# Fitting an antibody to the helices of a WXG100 protein

A helical surface rich in charged and polar side chains is comfortable in water. To bind it, an antibody must displace that water and repay the cost with hydrogen bonds, salt bridges and a close fit. That is the problem posed by our target, a bacterial protein annotated as a WXG100 family type VII secretion target. All structures and binding effects here are computed, not measured.

Target sequence: MAKAIMDPEDVRNFANELGRIHDELQQNLTNLQAKFSALGETWEDQEHEKFAEEFRAGVKGLKRFLEFAGKQVPFLLRKAQRIEDYLKQR

Starting antibody Fv: VH: EVQLLESGGGLVQPGGSLRLSCAASGFIVFLYAMSWVRQAPGKGLEWVSSISGLGGSTYYADSVKGRFTISRDNSKNTLYLQMNSLRAEDTAVYYCARISLIGTGDPDDEDVWGQGTTVTVSS VL: QAVLTQPASLSASPGASASLTCTLRSGSGARISIVYWYQQKPGSPPQYLLRYALKSFKQQGSGVPSRFSGSKDASANAGILLISGLQSEDEADYYCMILHNNSLVFGGGTKLTVL

HC and LC mark the antibody's heavy and light chains, and residues without either label belong to the target. Numbering runs sequentially along each chain, without an antibody numbering scheme. Each variant is made from, and compared with, the best design so far, called the parent.

## 1. LC Ile32→Gln

Q: Is the LC Ile32→Gln variant predicted to bind less or more avidly than the parent?

A: Less avidly, so the parent stays. This CDR-L1 isoleucine only grazes target Ala38, and the glutamine variant cannot be placed reliably on the target. So slight a contact hardly explains the loss, though the isoleucine may help shape its loop.

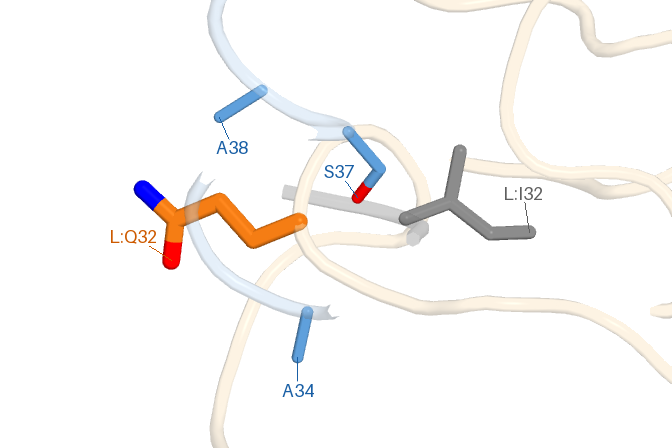
LC Ile32→Gln near target Ala34, Ser37 and Ala38, with the old side chain in gray, the new one in orange and target residues in blue. Each close-up shows one of several predicted models, with close polar atoms joined by dashes; a bond that most other predictions lack is treated as absent in the text.

## 2. LC Ser33→Thr

Q: Should we expect LC Ser33→Thr to bind worse than the parent?

A: No, about the same, and the mutation is not kept. Both side chains rest against target Ala34 from CDR-L1, so there seems to be room for threonine's extra methyl group. Elsewhere, LC Phe57 gains contact with Phe55, to no evident benefit.

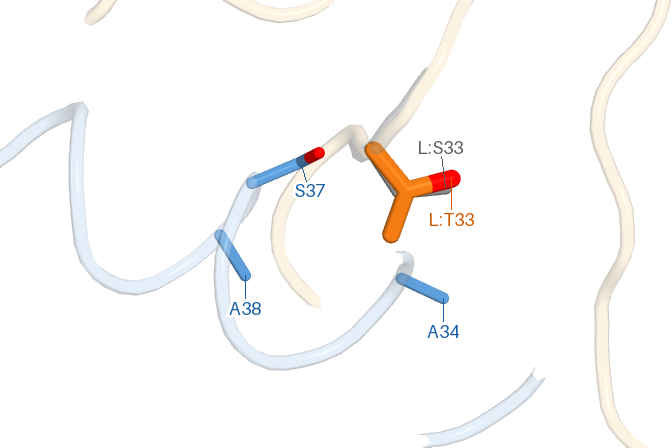
LC Ser33→Thr beside target Ala34, Ser37 and Ala38.

## 3. LC Ser33→Ile

Q: What does LC Ile in place of Ser at position 33, or LC Ser33→Ile, do to binding?

A: Predicted binding weakens, and serine stays. The parent's serine sits against target Ala34, but this variant yields no dependable structure for comparison. Since threonine is tolerated, isoleucine may be too bulky for a spot so near the helix.

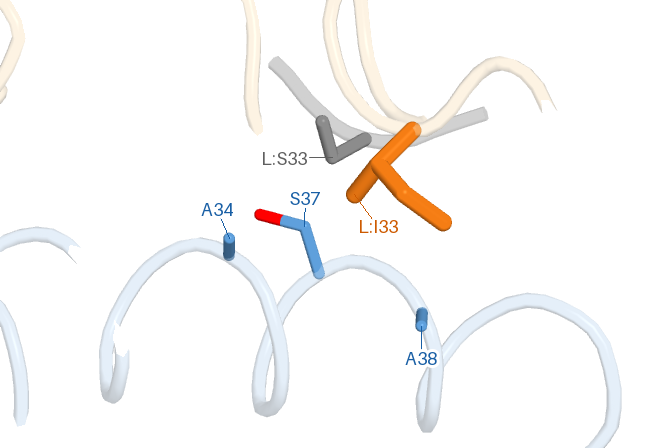
LC Ser33→Ile with target Ala34, Ser37 and Ala38.

## 4. HC Gly56→Phe

Q: Does HC Gly56→Phe make the modelled antibody bind less or more avidly?

A: More avidly, and this variant becomes the parent. The CDR-H2 glycine offers only a backbone hydrogen bond to target Asp23. Phenylalanine keeps that bond and lies against Asn16, Gly19, Arg20 and Asp23. A glycine in a helix leaves a shallow hollow among its neighbours, and the ring probably helps by covering the one at Gly19.

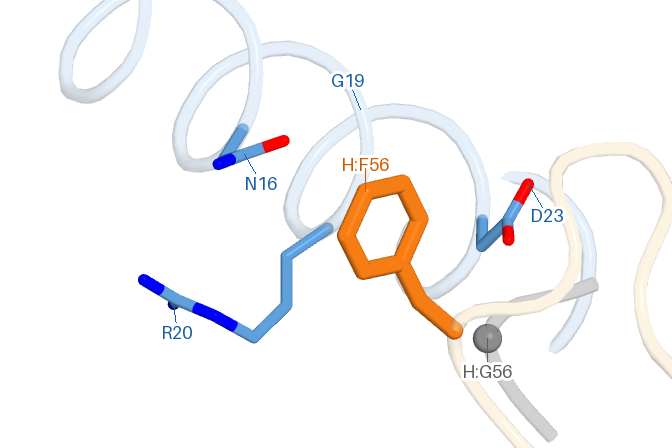
HC Gly56→Phe with target Asn16, Gly19, Arg20 and Asp23.

## 5. HC Ser57→Arg

Q: Is HC Ser57→Arg expected to bind worse than the parent?

A: No, about the same, so the parent stands. This CDR-H2 serine brushes target Asp23, whereas arginine forms a salt bridge with Glu24. An exposed charge pair often only repays the cost of shedding water and immobilizing a long side chain, which may be the case here.

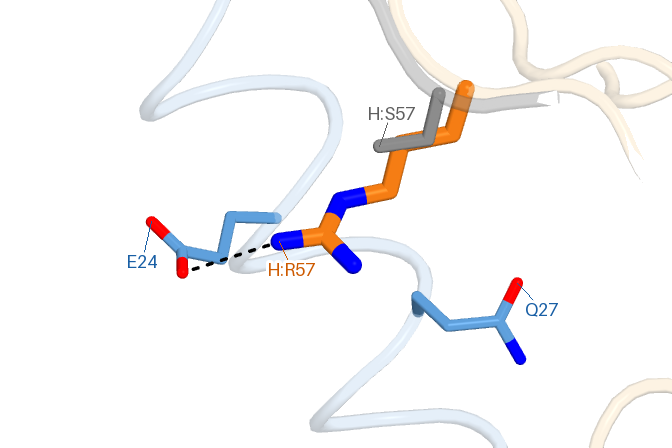
HC Ser57→Arg with target Glu24 and Gln27.

## 6. HC Gly55→Pro

Q: What consequence does HC Gly55→Pro have for binding?

A: Predicted binding becomes far weaker, and the mutation is dropped. The glycine's backbone hydrogen-bonds to target Asp23, while the proline variant has no trustworthy bound arrangement. Proline lacks an amide hydrogen and cannot adopt many of glycine's backbone angles, so it probably disrupts the CDR-H2 turn around that aspartate.

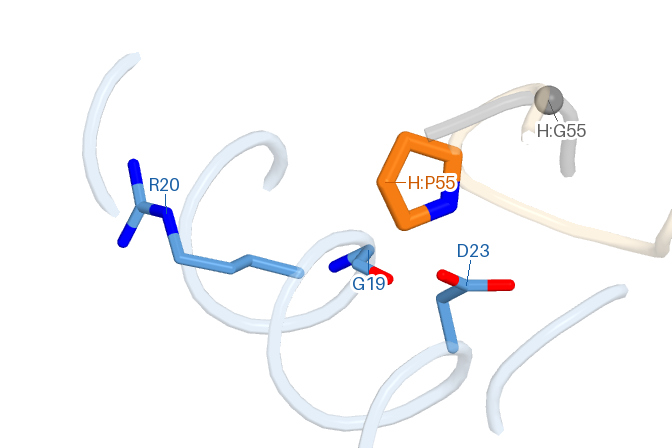
HC Gly55→Pro near target Gly19, Arg20 and Asp23.

## 7. HC Ile28→Val and LC Ser33→Gly

Q: With HC Ile28→Val and LC Ser33→Gly together, is predicted binding less or more avid?

A: About equally avid, and neither is kept. In CDR-H1, valine gives up isoleucine's faint contact with target Glu67. The LC glycine skims Ala34, Ser37 and Ala38, where serine rests more firmly on Ala34, and HC Ile102 picks up Thr30. Neither original side chain appears essential, although opposing effects could cancel.

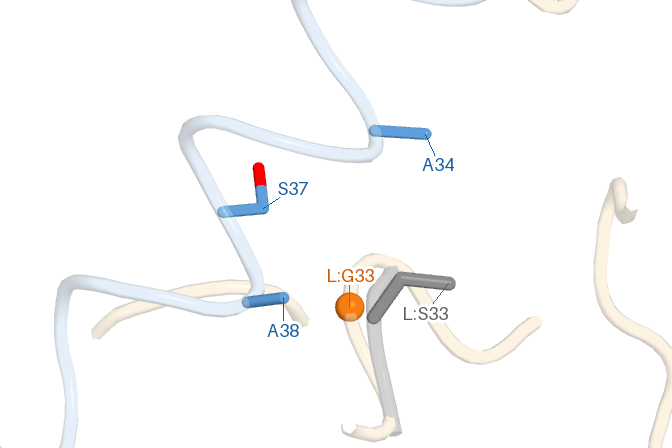
LC Ser33→Gly with target Ala34, Ser37 and Ala38.

## 8. HC Phe30→Tyr and HC Leu54→Ala

Q: Should the variant carrying HC Phe30→Tyr and HC Leu54→Ala bind worse than the parent?

A: No, it is predicted to bind about as well, and the parent stays. The CDR-H1 ring shifts from target Gly70 and Lys71 to Val73 and Pro74. In CDR-H2, alanine retains Gly19 and the backbone bond to Asp23 but loses leucine's packing against His22, Asp23 and Val73. New hydrogen bonds, from the HC Gly53 backbone to Asp23 and from LC Lys72 to Ser37, may help offset that loss.

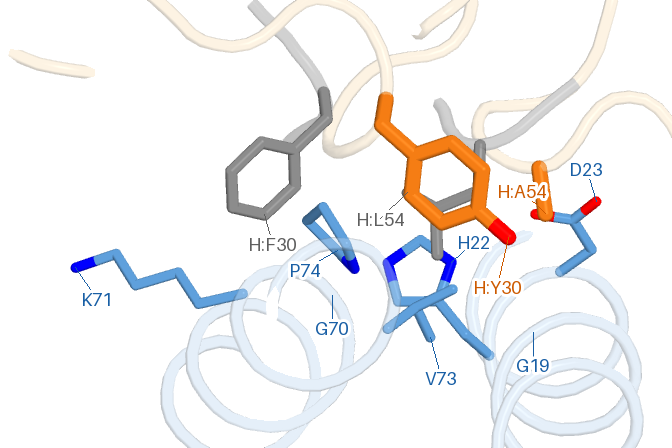
HC Leu54→Ala and HC Phe30→Tyr with target Gly19, His22, Asp23, Gly70, Lys71, Val73 and Pro74.

## 9. HC Leu54→Ser

Q: How does HC Leu54→Ser affect binding?

A: Computed binding weakens, so the parent is retained. Serine keeps the Gly19 contact and the backbone bond to Asp23, and adds hydrogen bonds to Asp23 and the Gly19 backbone. The LC also gains contacts with Ser37. However, leucine's packing against His22, Asp23 and Val73 disappears. Bonds that a hydroxyl could equally make with water seem a poor exchange for nonpolar cover.

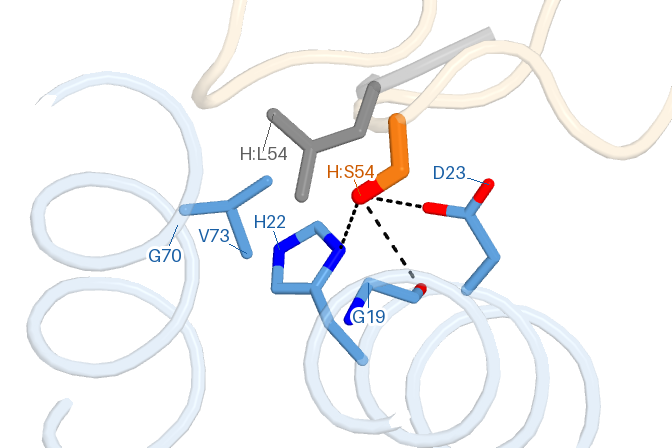
HC Leu54→Ser with target Gly19, His22, Asp23, Gly70 and Val73.

## 10. HC Phe30→Asn and LC Ile34→Tyr

Q: Is the variant with HC Phe30→Asn and LC Ile34→Tyr predicted to bind less or more avidly?

A: Less avidly, and both mutations are dropped. Phenylalanine lies against target Gly70 and Lys71, while asparagine scarcely reaches Gly70 and Pro74. The CDR-L1 tyrosine preserves isoleucine's contact with Gln33, and HC Ile102 gains Thr30. Losing the HC ring is a plausible cause, but the bulky LC tyrosine could also be responsible.

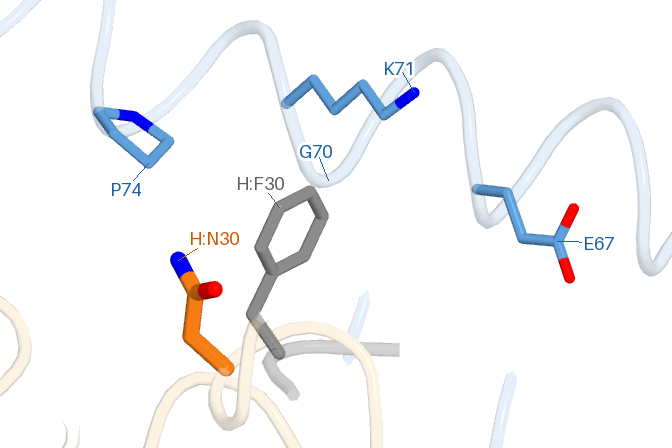
HC Phe30→Asn with target Glu67, Gly70, Lys71 and Pro74.

## 11. HC Ile102→Leu

Q: Should we expect HC Ile102→Leu to bind worse than the parent?

A: No, it is predicted to bind better, and it becomes the parent. This CDR-H3 isoleucine contacts target Gln26 and Leu29, whereas leucine spans Leu29 and Val59. Moving the branch one carbon outward apparently suits this nonpolar patch between the helices. Elsewhere, CDR-H1 gains contacts with Leu66 and Glu67, while HC Leu54 loses Val73 and LC Leu99 loses Thr30.

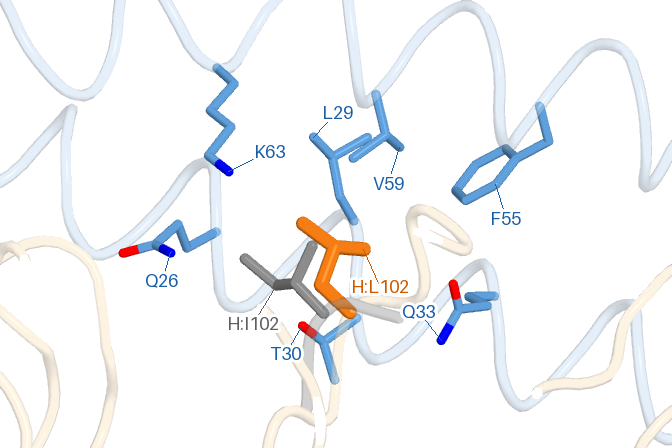
HC Ile102→Leu among target Gln26, Leu29, Thr30, Gln33, Phe55, Val59 and Lys63.

## 12. HC Leu54→Phe and LC Arg31→Val

Q: What do HC Leu54→Phe and LC Arg31→Val together do to binding?

A: Predicted binding strengthens, and both pass into the new parent. Phenylalanine keeps leucine's contacts with target Gly19, His22, Asp23 and Gly70 and also reaches Val73. In CDR-L1, valine settles against Ala38 and Glu41, which arginine only brushes.

CDR-H1 trades some contact at Leu66 and Glu67 for Gly70 and Pro74, and the HC Gly53 backbone bonds to Asp23. Closer packing at either mutated site could explain the gain, so neither gets sole credit.

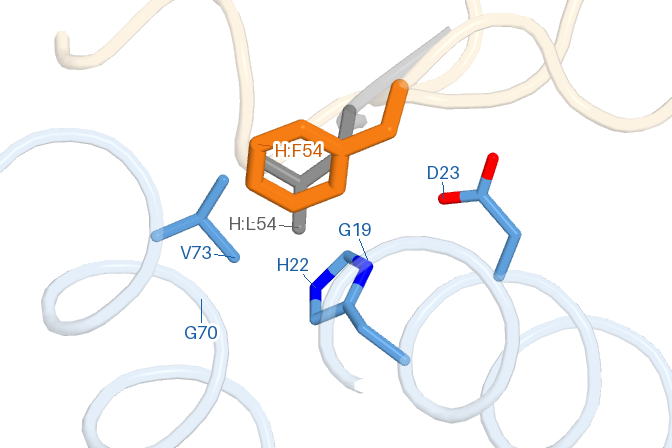
HC Leu54→Phe with target Gly19, His22, Asp23, Gly70 and Val73.

## 13. LC Ser56→Asn

Q: Is LC Ser56→Asn computed to bind less or more avidly than the parent?

A: About equally avidly, so serine stays. This CDR-L2 serine bonds to target Glu49 through its hydroxyl, and to Glu49 and Arg56 through its backbone. Asparagine retains only the Arg56 bond, suggesting that the Glu49 bonds contribute little overall.

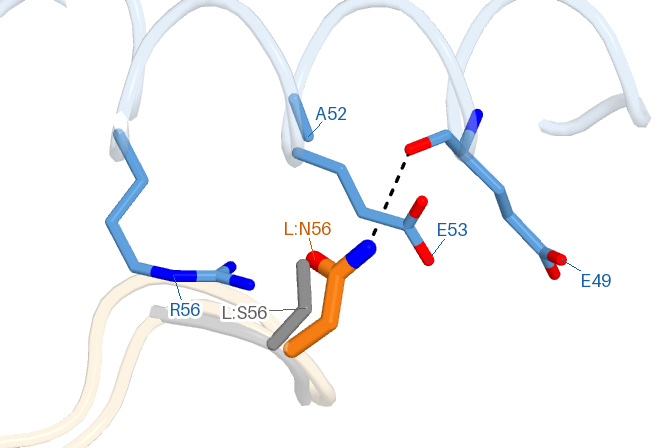
LC Ser56→Asn with target Glu49, Ala52, Glu53 and Arg56.

## 14. HC Leu102→His

Q: Is HC Leu102→His expected to bind worse than the parent?

A: Yes, worse, and leucine stays. Leucine nestles against target Leu29, Val59 and Lys63, while histidine manages only a glancing contact with Thr30. Neighbouring HC Leu101 loses Thr30, and CDR-H1 loses packing at Gly70 and Pro74, despite new HC contacts with Glu67 and Gln27. A flat, polar ring is probably a poor match for this greasy patch.

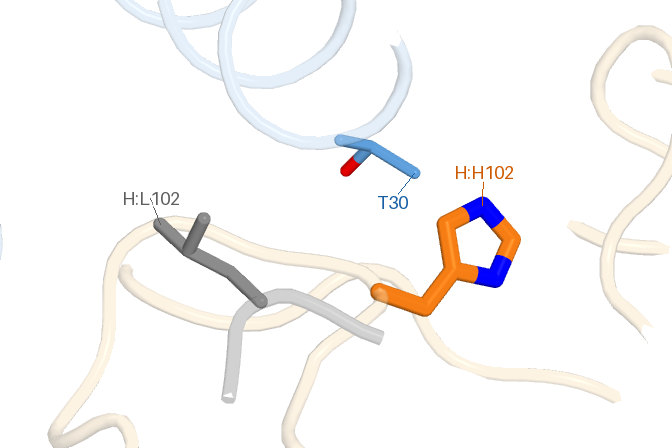
HC Leu102→His near target Thr30, with the old binder laid onto the new pose.

## 15. LC Lys58→Ser

Q: What consequence does LC Lys58→Ser have for binding?

A: Essentially none is predicted, and the parent stands. Neither residue makes lasting contact with the target from this CDR-L2 position, which fits the result. Elsewhere, LC Ala53 gains a backbone bond to Ser37 and HC Thr104 loses touch with Val59.

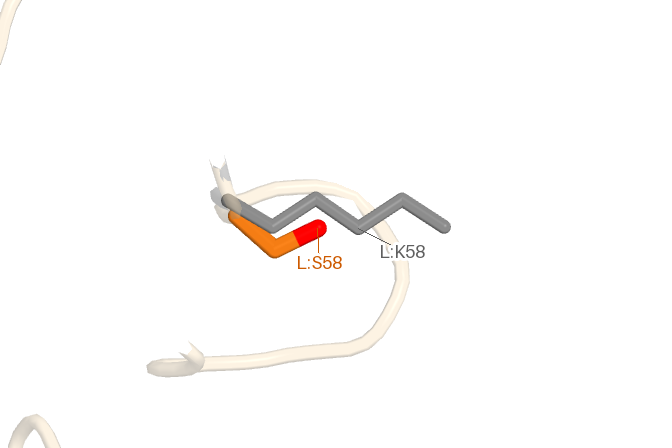
LC Lys58→Ser, with no target residue close enough to be drawn.

## 16. HC Leu31→Asn

Q: Does HC Leu31→Asn make predicted binding less or more avid?

A: It stays about equally avid, and the mutation is not kept. Asparagine preserves the backbone bond to target Gln26 and the contact with Glu67, but loses Gly70. The HC Gly53 bond to Asp23 and HC Tyr59 packing against Gln27 also go. This CDR-H1 position may depend more on its backbone than on its side chain.

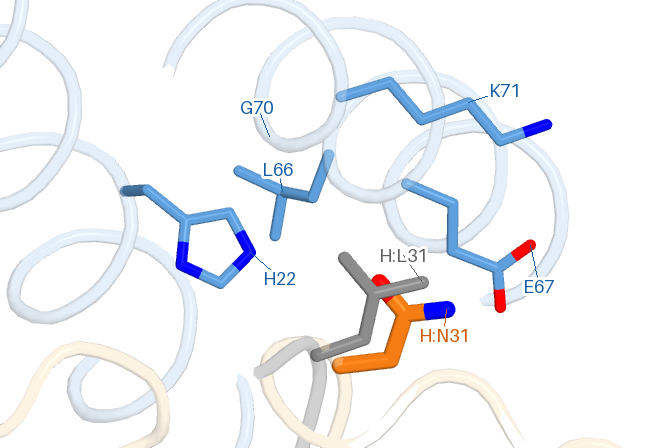
HC Leu31→Asn with target His22, Leu66, Glu67, Gly70 and Lys71.

## 17. LC Leu54→Ile and LC Ser56→Ala

Q: Should the variant with LC Leu54→Ile and LC Ser56→Ala bind worse than the parent?

A: No, the prediction is about the same, so neither is carried forward. Isoleucine stays against target Phe36 and exchanges His48 for Gly40 and Ala52. Alanine loses serine's bonds to Glu49 and Arg56 and only skims that helix, while LC Ala53 gains a backbone bond to Ser37. CDR-L2 seems to have several comparable ways to sit.

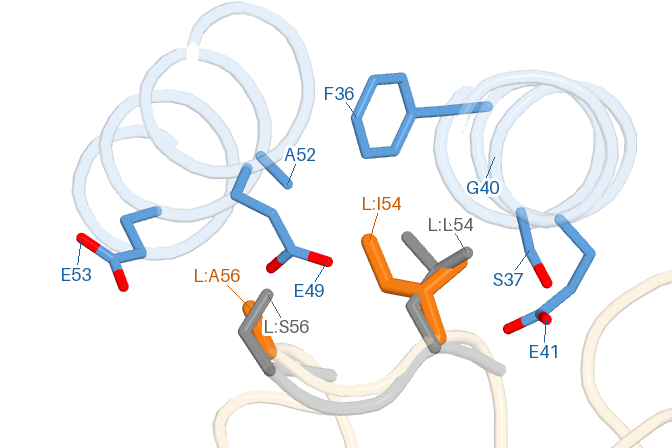
LC Leu54→Ile and LC Ser56→Ala with target Phe36, Ser37, Gly40, Glu41, Glu49, Ala52 and Glu53.

## 18. LC Ser56→Tyr

Q: How does LC Ser56→Tyr affect binding?

A: Modelled binding is essentially unchanged, and the parent stays. Tyrosine leans on target Glu49 and hydrogen-bonds to it, but lacks serine's backbone bonds to Glu49 and Arg56. LC Leu54 gains Ser37, while HC Tyr59 loses packing against Gln27 and LC Asn102 loses its bond to Asn31. The position appears open enough to take a ring without rewarding it.

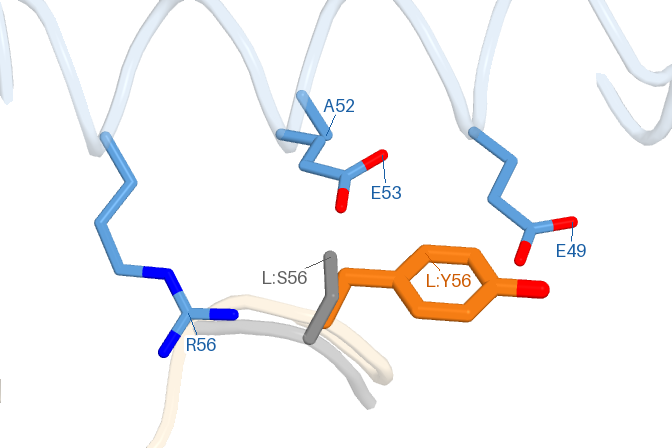
LC Ser56→Tyr with target Glu49, Ala52, Glu53 and Arg56.

## What this target wants

The best design combines HC Leu54→Phe, HC Gly56→Phe, HC Ile102→Leu and LC Arg31→Val. It is predicted to bind far better than the starting antibody, with a confidently modelled interface.

Final sequence: VH: EVQLLESGGGLVQPGGSLRLSCAASGFIVFLYAMSWVRQAPGKGLEWVSSISGFGFSTYYADSVKGRFTISRDNSKNTLYLQMNSLRAEDTAVYYCARISLLGTGDPDDEDVWGQGTTVTVSS VL: QAVLTQPASLSASPGASASLTCTLRSGSGAVISIVYWYQQKPGSPPQYLLRYALKSFKQQGSGVPSRFSGSKDASANAGILLISGLQSEDEADYYCMILHNNSLVFGGGTKLTVL

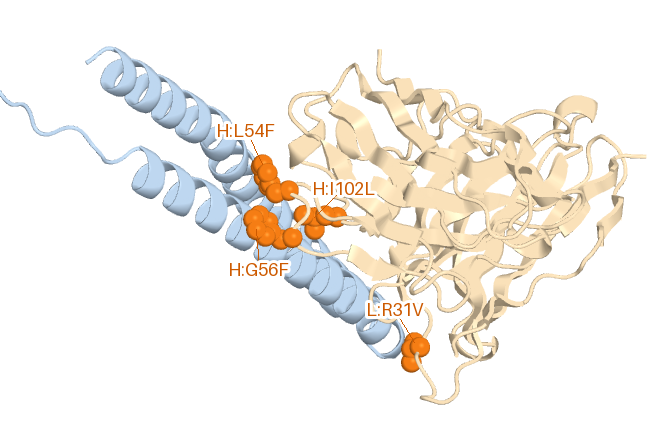
The whole final complex, with the target in pale blue, the binder in pale orange and side chains that differ from the start as orange spheres.

The predictions favor nonpolar side chains fitted around a polar anchor. That anchor is target Asp23, held by HC Ser52 and the backbone of HC positions 53 to 56. Beside it, phenylalanine at HC 56 covers the surface around Gly19, while in CDR-H3, leucine at HC 102 suits Leu29 and Val59. Each of those two choices is supported by a single mutation. Phenylalanine at HC 54 and valine at LC 31 are favored as a pair, and an aromatic ring at HC 30 looks useful, though it is never changed alone.

Salt bridges from HC Asp109 to Lys63 and from LC Lys72 to Glu41 also feature in the modelled interface, but their worth is untested. HC 31, HC 57, LC 56 and LC 58 tolerate the substitutions tried.

The predictions argue most strongly against proline in place of HC Gly55. They also disfavor serine at HC 54, histidine at HC 102, glutamine at LC 32 and isoleucine at LC 33, where small residues fit. On this surface, an extra hydrogen bond or salt bridge does not by itself promise stronger predicted binding, and the gains all come with better-fitting nonpolar side chains.